# Designing a minibinder for a Spirochaetales phosphoglycerate mutase

The target is the 2,3-diphosphoglycerate-dependent phosphoglycerate mutase from Spirochaetales.

Target sequence: MKVYVLRHGETCMNSLNQVCGISNVALSEKGKSEAFAAAEKLKQKLDGTKIDAVYVSPLLRAQETAQAVQTILSKNGLCPSAFVTDGRLTEQDYGDFEGKNRLDKAFEESKRQFADKSHKQETLLAVAYRVYDFLEDLKRNKDQNNVVLVVTHGAVCRMIHSYFNSMTNEEFGAWRAVNCQLDEYEL

Starting binder: MKKFKNLEEIFEYYKDDLDKLFEAFDEYISENYEEIKSSEFFDYLFYLHLKFIKMVPRLKRNPKAYSDEEVKKFLRNLNKKFFGEDR

Modelled complex:
């Protein structure tokens, strides 16, 4: 099974260097343009291959990014008519970090602190549990689905990457997906 | 709240409810996090955490994916690397 993973387009919180976890903000105008551009790149990469299933985070910025993908791909019948919303794909709840400067030293350090709850955040262990639970469900459906798209967020993209690749703590903490980054994996 | 000595005890207590097992592990690791993050094996221990987190969803879907002894052996090794022989 081929798994495509797309991080949502830019939001106003991203452009302001604000930590954006469960805060339910929309795409910026730049984010909307990025989402359509990413959908065109995905269409070219598919080369006429149909996506069998699309799974989307419930958060607005991911839903809007997925809508741009649906608009572009549906013109050629390259995606299903209905996308599946899955709560396990929601961004990390950053607790007290929400809305703060993402360049804050404590926030940057938290990306390597796997079980820390000192800022009332969801632990990286808890993010890994729900993301890996989602990937194990995808794996059980591999005989029915050849190509899957997942539309999600930075911490979830990083956690998906850790499912497929061995990483040190430093590698995990440094790994980043830019807005509308498209990654692919074999499941 | 039940206090546990180590990860193997948590597994023995909650192995029939894997969501509660995960919650108990997450809480135990979080409560003892300062000991773990100062370990000379911290980078390797992070990788071991992700391996364990993958085992729990697999057991949820297939109780035969790992034997109890395979899980306990892994947890004894993980506990030893985090906290040493006496825990």
């Amino acid at each position: 099974m081929k798994v495509y993973v797309l991080r949502h387009g830019e939001t106003c919180m991203n452009s302001l260097n604000q930590v954006c976890g469960i805060s339910n903000v929309a795409l910026s105008e730049k984010g909307k343009s990025e989402a359509f551009a990413a959908a065109e790149k995905l269409k070219q990469k598919l080369d006429g291959t149909k996506i069998d299933a699309v799974y989307v985070s419930p958060l607005l910025r991911a839903q809007e990014t997925a809508q741009a993908v649906q608009t572009i791909l549906s013109k050629n019948g390259l995606c299903p008519s209905a996308f599946v919303t899955d709560g396990r794909l929601t961004e990390q709840d950053y607790g007290d970090f929400e809305g703060k400067n993402r360049l804050d030293k404590a926030f940057e350090e938290s990306k390597r602190q796997f079980a820390d709850k000192s800022h009332k955040q969801e632990t990286l262990l808890a993010v890994a549990y729900r993301v890996y639970d989602f990937l194990e469900d995808l794996k059980r459906n591999k005989d029915q689905n050849n190509v899957v798209l997942v539309v999600t967020h930075g911490a979830v993209c990083r956690m998906i990457h850790s499912y497929f690749n061995s990483m040190t703590n430093e590698e995990f903490g440094a790994w980043r997906a830019v807005n509308c980054q498209l990654d692919e994996y074999e499941l | 709240m039940k206090k546990f000595k180590n990860l193997e005890e948590i597994f023995e207590y909650y192995k029939d409810d894997l969501d509660k097992l995960f919650e108990a592990f997450d809480e135990y690791i979080s409560e003892n996090y300062e000991e773990i993050k100062s370990s000379e094996f911290f980078d390797y221990l992070f990788y071991l955490h992700l391996k364990f987190i993958k085992m729990v969803p697999r057991l949820k879907r297939n109780p035969k994916a790992y034997s109890d002894e395979e899980v306990k052996k892994f947890l004894r090794n993980l506990n030893k690397k985090f906290f040493g022989e006496d825990r």

Every structure and binding effect described here is computed, not measured.

## The contact faces of helices 2 and 3

The first candidate combines D26Q, K37R and R61E in the binder. In helix 2, D26 pairs with the target's K117 and hydrogen-bonds to T123, while K37 grazes Q113. In helix 3, R61 forms salt bridges with the target's D133 and D137. Do these mutations weaken predicted binding?

Yes, greatly, and no reliable bound arrangement emerges. Glutamate at 61 would face acidic neighbours and probably be repelled, though any of the mutations could contribute. The starting design remains the current lead.

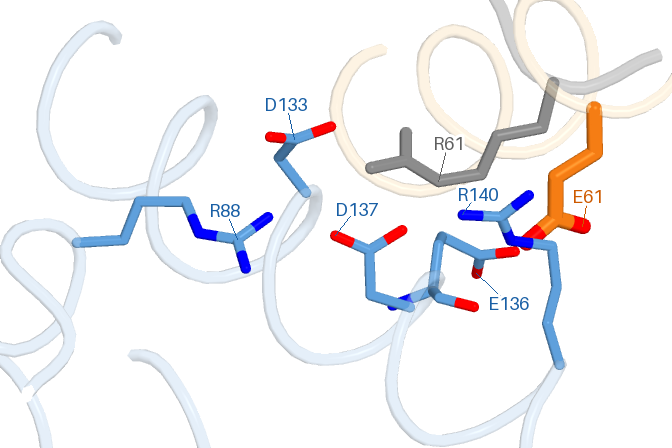
R61E, with the variant laid onto the earlier pose, shows the old side chain in gray, the new in orange and the target's R88, D133, E136, D137 and R140 in blue. Dashes in these pictures mark polar contacts in a single prediction; the text goes by what most predictions agree on, which may be fewer bonds.

Next come F22H, F42K and Y47W. The binder's F22 rests against the target's L125, A126 and Y129, F42 touches N169, and Y47 hydrogen-bonds to S166. Would this candidate be expected to bind less well than the current lead?

Yes, less well. H22 keeps only Y129, K42 finds no lasting partner, and W47 merely brushes the target. The shared cost plausibly comes from reduced packing.

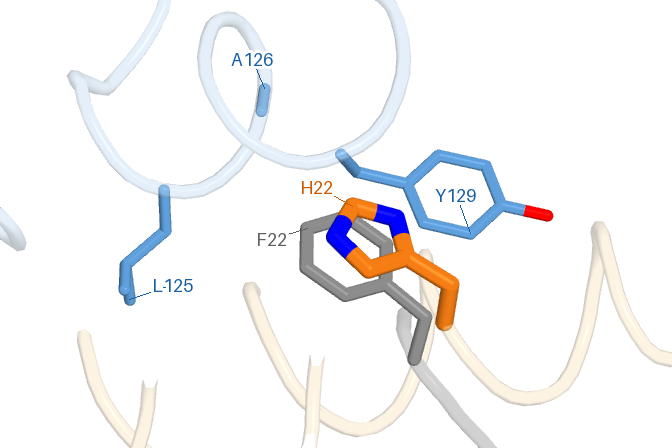
F22H is shown with the target's L125, A126 and Y129.

The binder's K60, in helix 3, makes a salt bridge with the target's D133. Suppose we claim that K60L leaves predicted binding about equal. True or false?

False: it is far worse, with no dependable pose. Leucine cannot pair with a carboxylate, so this lone mutation suggests that the charge pair matters considerably.

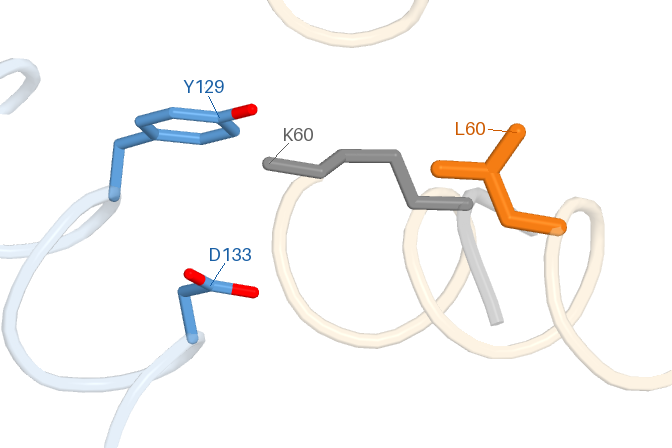
K60L is shown with the target's Y129 and D133.

Y47N shortens the helix 3 side chain that lies against the target's S166 and hydrogen-bonds to it. How is the computed favourability of binding affected?

It is essentially unaffected. N47 only skims S166 and M167. Elsewhere, the binder's Y33 loses its bond to the target's F114 backbone, and H49 loses contact with F114 and L125. The tyrosine appears dispensable, but the current lead stays.

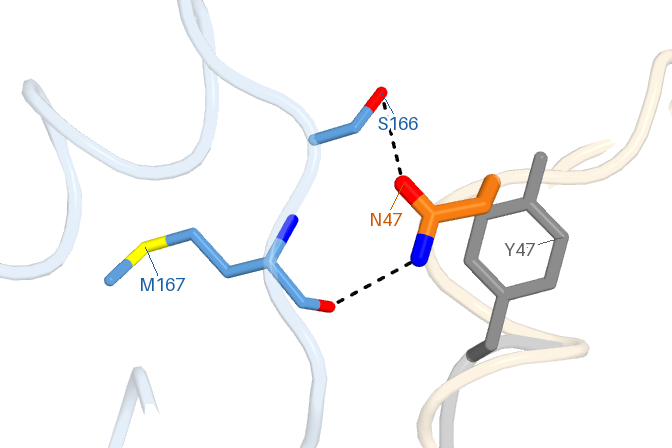
Y47N is shown with the target's S166 and M167, the old binder laid onto the new pose.

F22Q replaces the helix 2 ring that covers the target's L125, A126 and Y129. Is it true that this candidate is predicted to bind less well than the current lead?

True, and by a wide margin: the complex cannot be modelled with confidence. A flexible, polar amide is probably a poor substitute for a flat, hydrophobic ring on this patch.

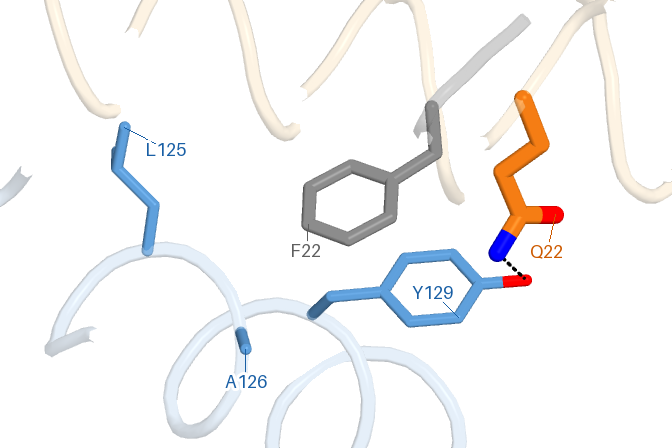
F22Q is shown with the target's L125, A126 and Y129.

## Along helix 3 and its neighbours

The binder's Y44 has no persistent contact with the target. Assume we introduce Y44N. Is binding predicted to drop?

No, it is predicted to rise sharply. N44 just reaches the target's T168, and the binder's Y33 gains a hydrogen bond to Q113. These small changes do not readily explain so large a gain; perhaps removing the ring lets the helix settle better. This candidate becomes the current lead.

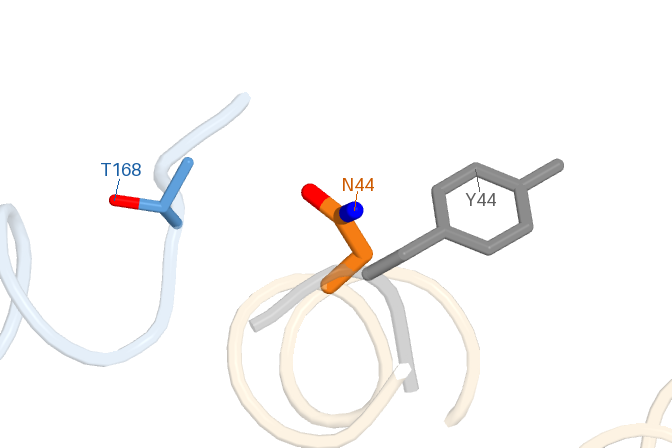
Y44N is shown with the target's T168.

The binder's K54 lies against the target's Y132 and Y163 and hydrogen-bonds to the Y163 backbone. Does K54R make for a weaker binder in the prediction?

No, modelled binding is about the same. Arginine keeps those contacts, and the binder's Y47 regains a bond to S166 that the current lead lacks. Either long, positive side chain seems able to do the job, and lysine stays.

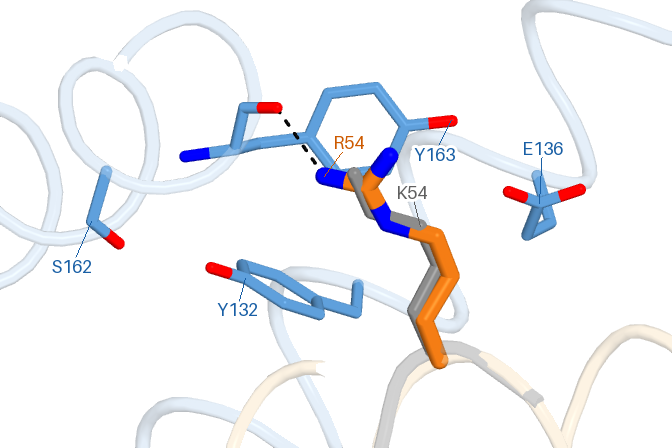
K54R is shown with the target's Y132, E136, S162 and Y163.

Now take F22T, D26G and L50F together. The binder's F22 covers the target's L125, A126 and Y129, D26 engages K117 and T123, and L50 touches Y132. Would predicted binding fall below that of the current lead?

Yes, far below, with no trustworthy pose. Threonine covers less surface, glycine gives up the polar contacts and can destabilize a helix, and phenylalanine may crowd Y132. We cannot separate these effects.

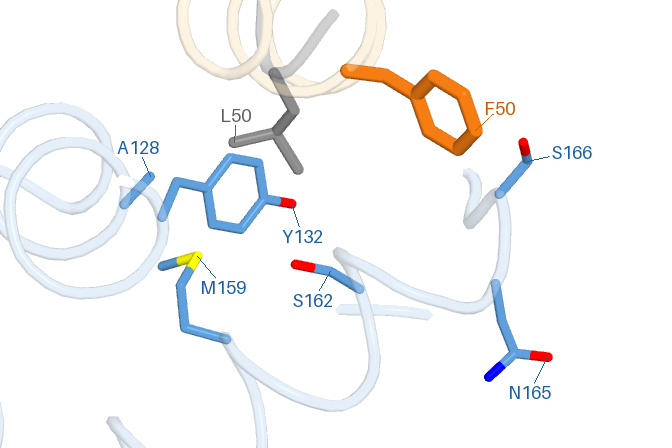
L50F, with the variant laid onto the earlier pose, is shown with target residues including A128, Y132 and M159.

The binder's R58 forms a salt bridge with the target's E136 while sitting near the like-charged K139. Is it fair to claim that R58K gives about equal predicted binding?

It is. K58 loses the salt bridge but still touches E136 and remains near K139, while the binder's I53 gains contact with L125. This particular bridge seems to add little. The mutation is not kept.

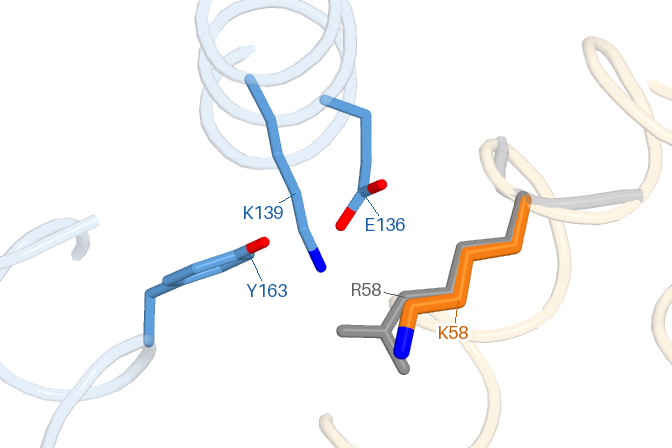
R58K is shown with the target's E136, K139 and Y163.

Consider D19W, K37M and R61I. The binder's D19 hydrogen-bonds to the target's Y129, K37 lightly touches Q113, and R61 bridges to D133 and D137. What happens to the computed favourability of binding?

It goes down steeply, and no convincing complex forms in the model. Every replacement trades a charge for a hydrophobic group. Leaving the target's aspartates without R61 is a plausible cause, though it is not isolated here.

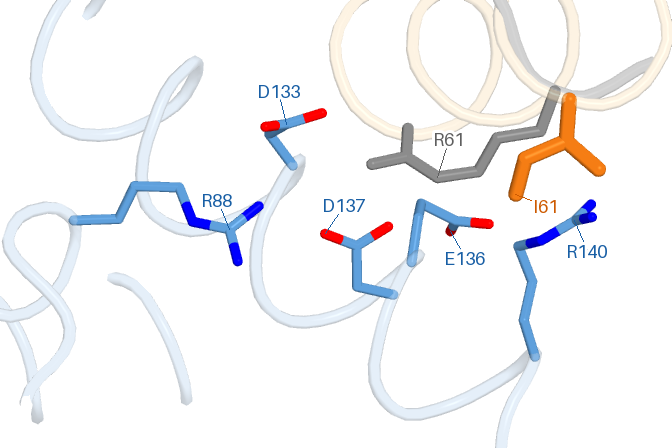
R61I, with the variant laid onto the earlier pose, is shown with the target's R88, D133, E136, D137 and R140.

## The target's loops and the acidic patch

In the current lead, the binder's Y47 makes only glancing contact with M167, in a target loop. True or false: with Y47Q, predicted binding falls short of the current lead?

False, it improves. Q47 sits more fully against M167. Glutamine may offer reach that asparagine lacks without the bulk of a ring, although asparagine was tried in an earlier design. Y47Q joins Y44N in the current lead.

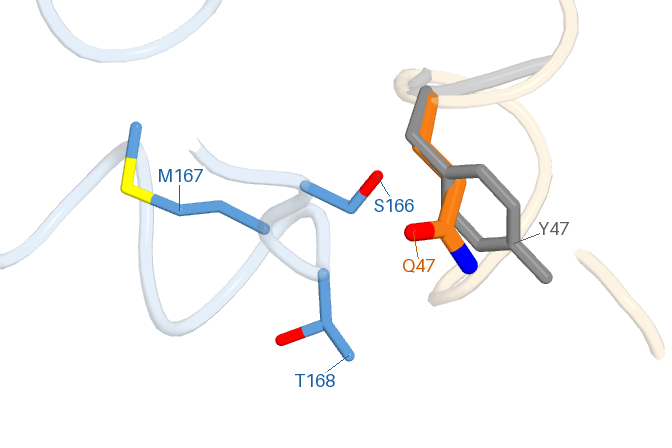
Y47Q is shown with the target's S166, M167 and T168.

Assume we now introduce F22Y, Q47L and R61W. The binder's F22 meets the target's L125, A126 and Y129, Q47 meets M167, and R61 pairs with D133 and D137. Is binding predicted to drop?

Yes, heavily. Y22 retains only Y129, L47 scarcely reaches the loop, and W61 leans on R140 with no salt bridges. The binder's D19 and V56 also lose their contacts with Y129, and H49 its contact with F114. With losses so widespread, no single mutation can take the blame.

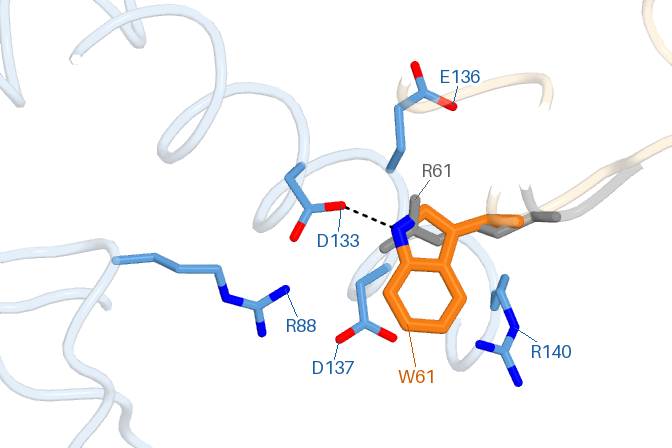
R61W is shown with the target's R88, D133, E136, D137 and R140.

Another candidate carries S30V, F42Y and P57A. The binder's S30 hydrogen-bonds to the target's A115 backbone and touches K117, F42 now rests on F114, and P57 meets D133 and E136. Do these mutations weaken modelled binding?

No, they strengthen it. V30 nestles against A115 and K117, Y42 touches F114 and N169 and hydrogen-bonds to the R112 backbone, and A57 keeps E136. The binder's L18 backbone gains a bond to Y129, while the D26 salt bridge to K117 and the Y33 bond to Q113 disappear.

The added hydroxyl, the nonpolar contact at 30 and the removal of a proline from a helix could each help. All three mutations enter the current lead.

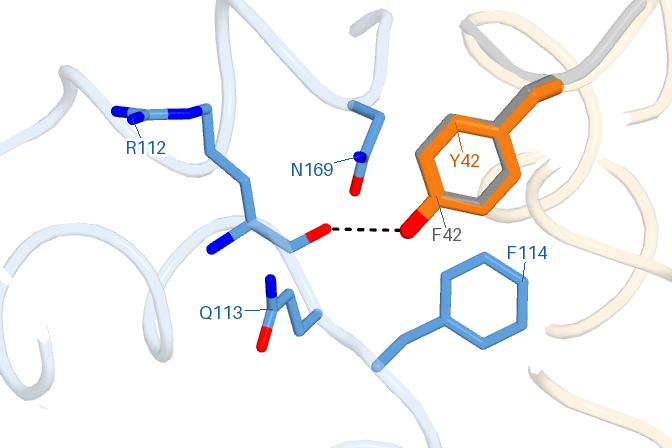
F42Y is shown with the target's R112, Q113, F114 and N169.

What about D43G, K54R and R61K? The binder's D43 bonds to the backbone of the target's N169 and E170, close to E170's negative charge. K54 lies along Y132 and Y163, and R61 engages D133 and D137. Would this candidate be expected to bind less well?

No, about as well. G43 keeps the backbone bond to N169, losing both the bond to E170 and the like-charge pairing. R54 preserves lysine's contacts, and K61 keeps the salt bridges but not the bond to the D133 backbone. Positive charge at 61 seems to matter more than which residue supplies it. The current lead is unchanged.

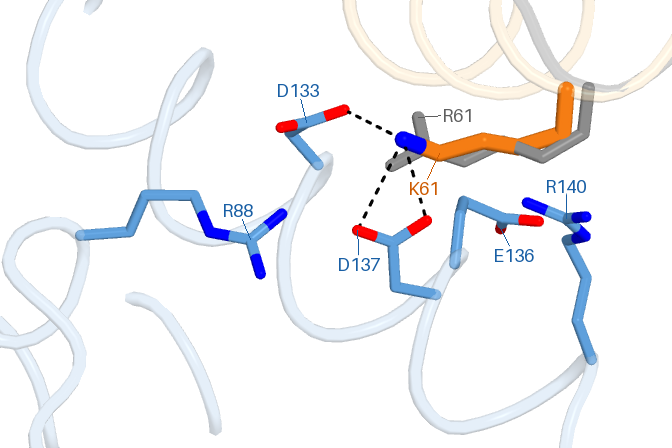
R61K is shown with the target's R88, D133, E136, D137 and R140.

Now pair K54R and R61K, at those same tyrosine and aspartate contacts, with I29L. The binder's I29, in helix 2, fits against the target's A115 and L125. Can we claim that predicted binding stays about equal?

No, it is worse. R54 and K61 behave as before, but L29 hardly reaches its partners. The binder's F46 also loses L124 and M159, and I53 loses L125. Since the other mutations were tolerated alongside D43G, suspicion falls on leucine's different branching, though I29L is not tested alone.

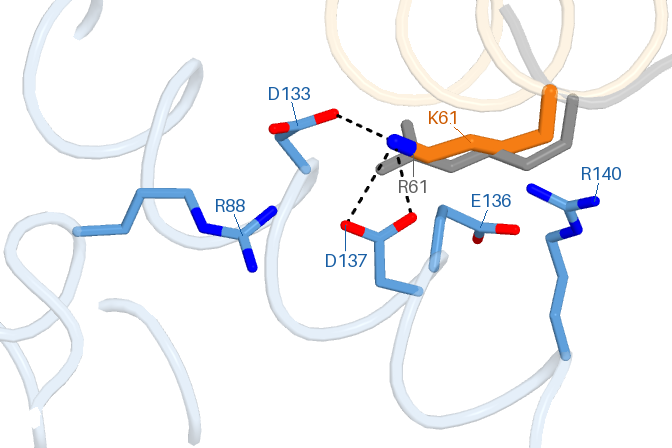
R61K is shown in this candidate with the target's R88, D133, E136, D137 and R140.

In the current lead, K54 still touches the target's Y132 and Y163 and bonds to the Y163 backbone. How does K54R alone affect the computed favourability of binding here?

It makes little difference. R54 reproduces those contacts, while the binder's R58 lies less closely against E136. The two basic residues again look interchangeable, and lysine is retained.

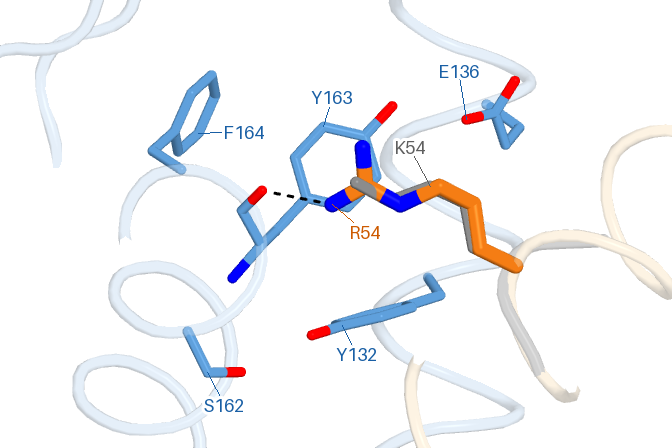
K54R is shown with the target's Y132, E136, S162, Y163 and F164.

## What the target asks of a binder

The best design carries S30V, F42Y, Y44N, Y47Q and P57A. It is predicted to bind far better than the start, with a confidently modelled interface.

Final binder: MKKFKNLEEIFEYYKDDLDKLFEAFDEYIVENYEEIKSSEFYDNLFQLHLKFIKMVARLKRNPKAYSDEEVKKFLRNLNKKFFGEDR

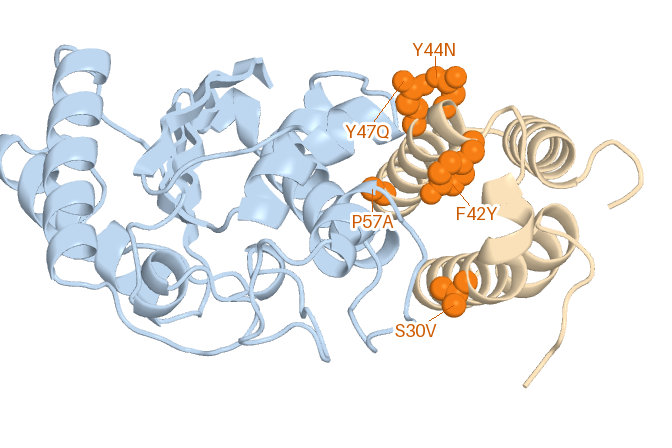
The whole final complex is shown with the target in pale blue, the binder in pale orange and the side chains that differ from the start as orange spheres.

The predictions favor a hydrophobic centre. The binder's F22 covers the target's L125, A126 and Y129, and I29 fits against A115 and L125. Y33, F46, H49 and I53 complete the surface from F114 to Y132, though they were never varied.

They also favor positive side chains at binder positions 60 and 61, facing the target's D133 and, for 61, D137. Lysine and arginine both appear acceptable at 54, 58 and 61.

Near the target's M167 and T168, the predictions prefer amides to tyrosines: asparagine at binder position 44 and glutamine at 47, which bonds to the M167 backbone in the final model. V30, Y42 and A57 are favored as a group.

The changes to avoid are removing the charge at 60 and putting glutamine at 22. Other replacements for F22, uncharged or acidic residues at 61, and leucine at 29 also accompany weaker predicted binding, although only in combination with other mutations.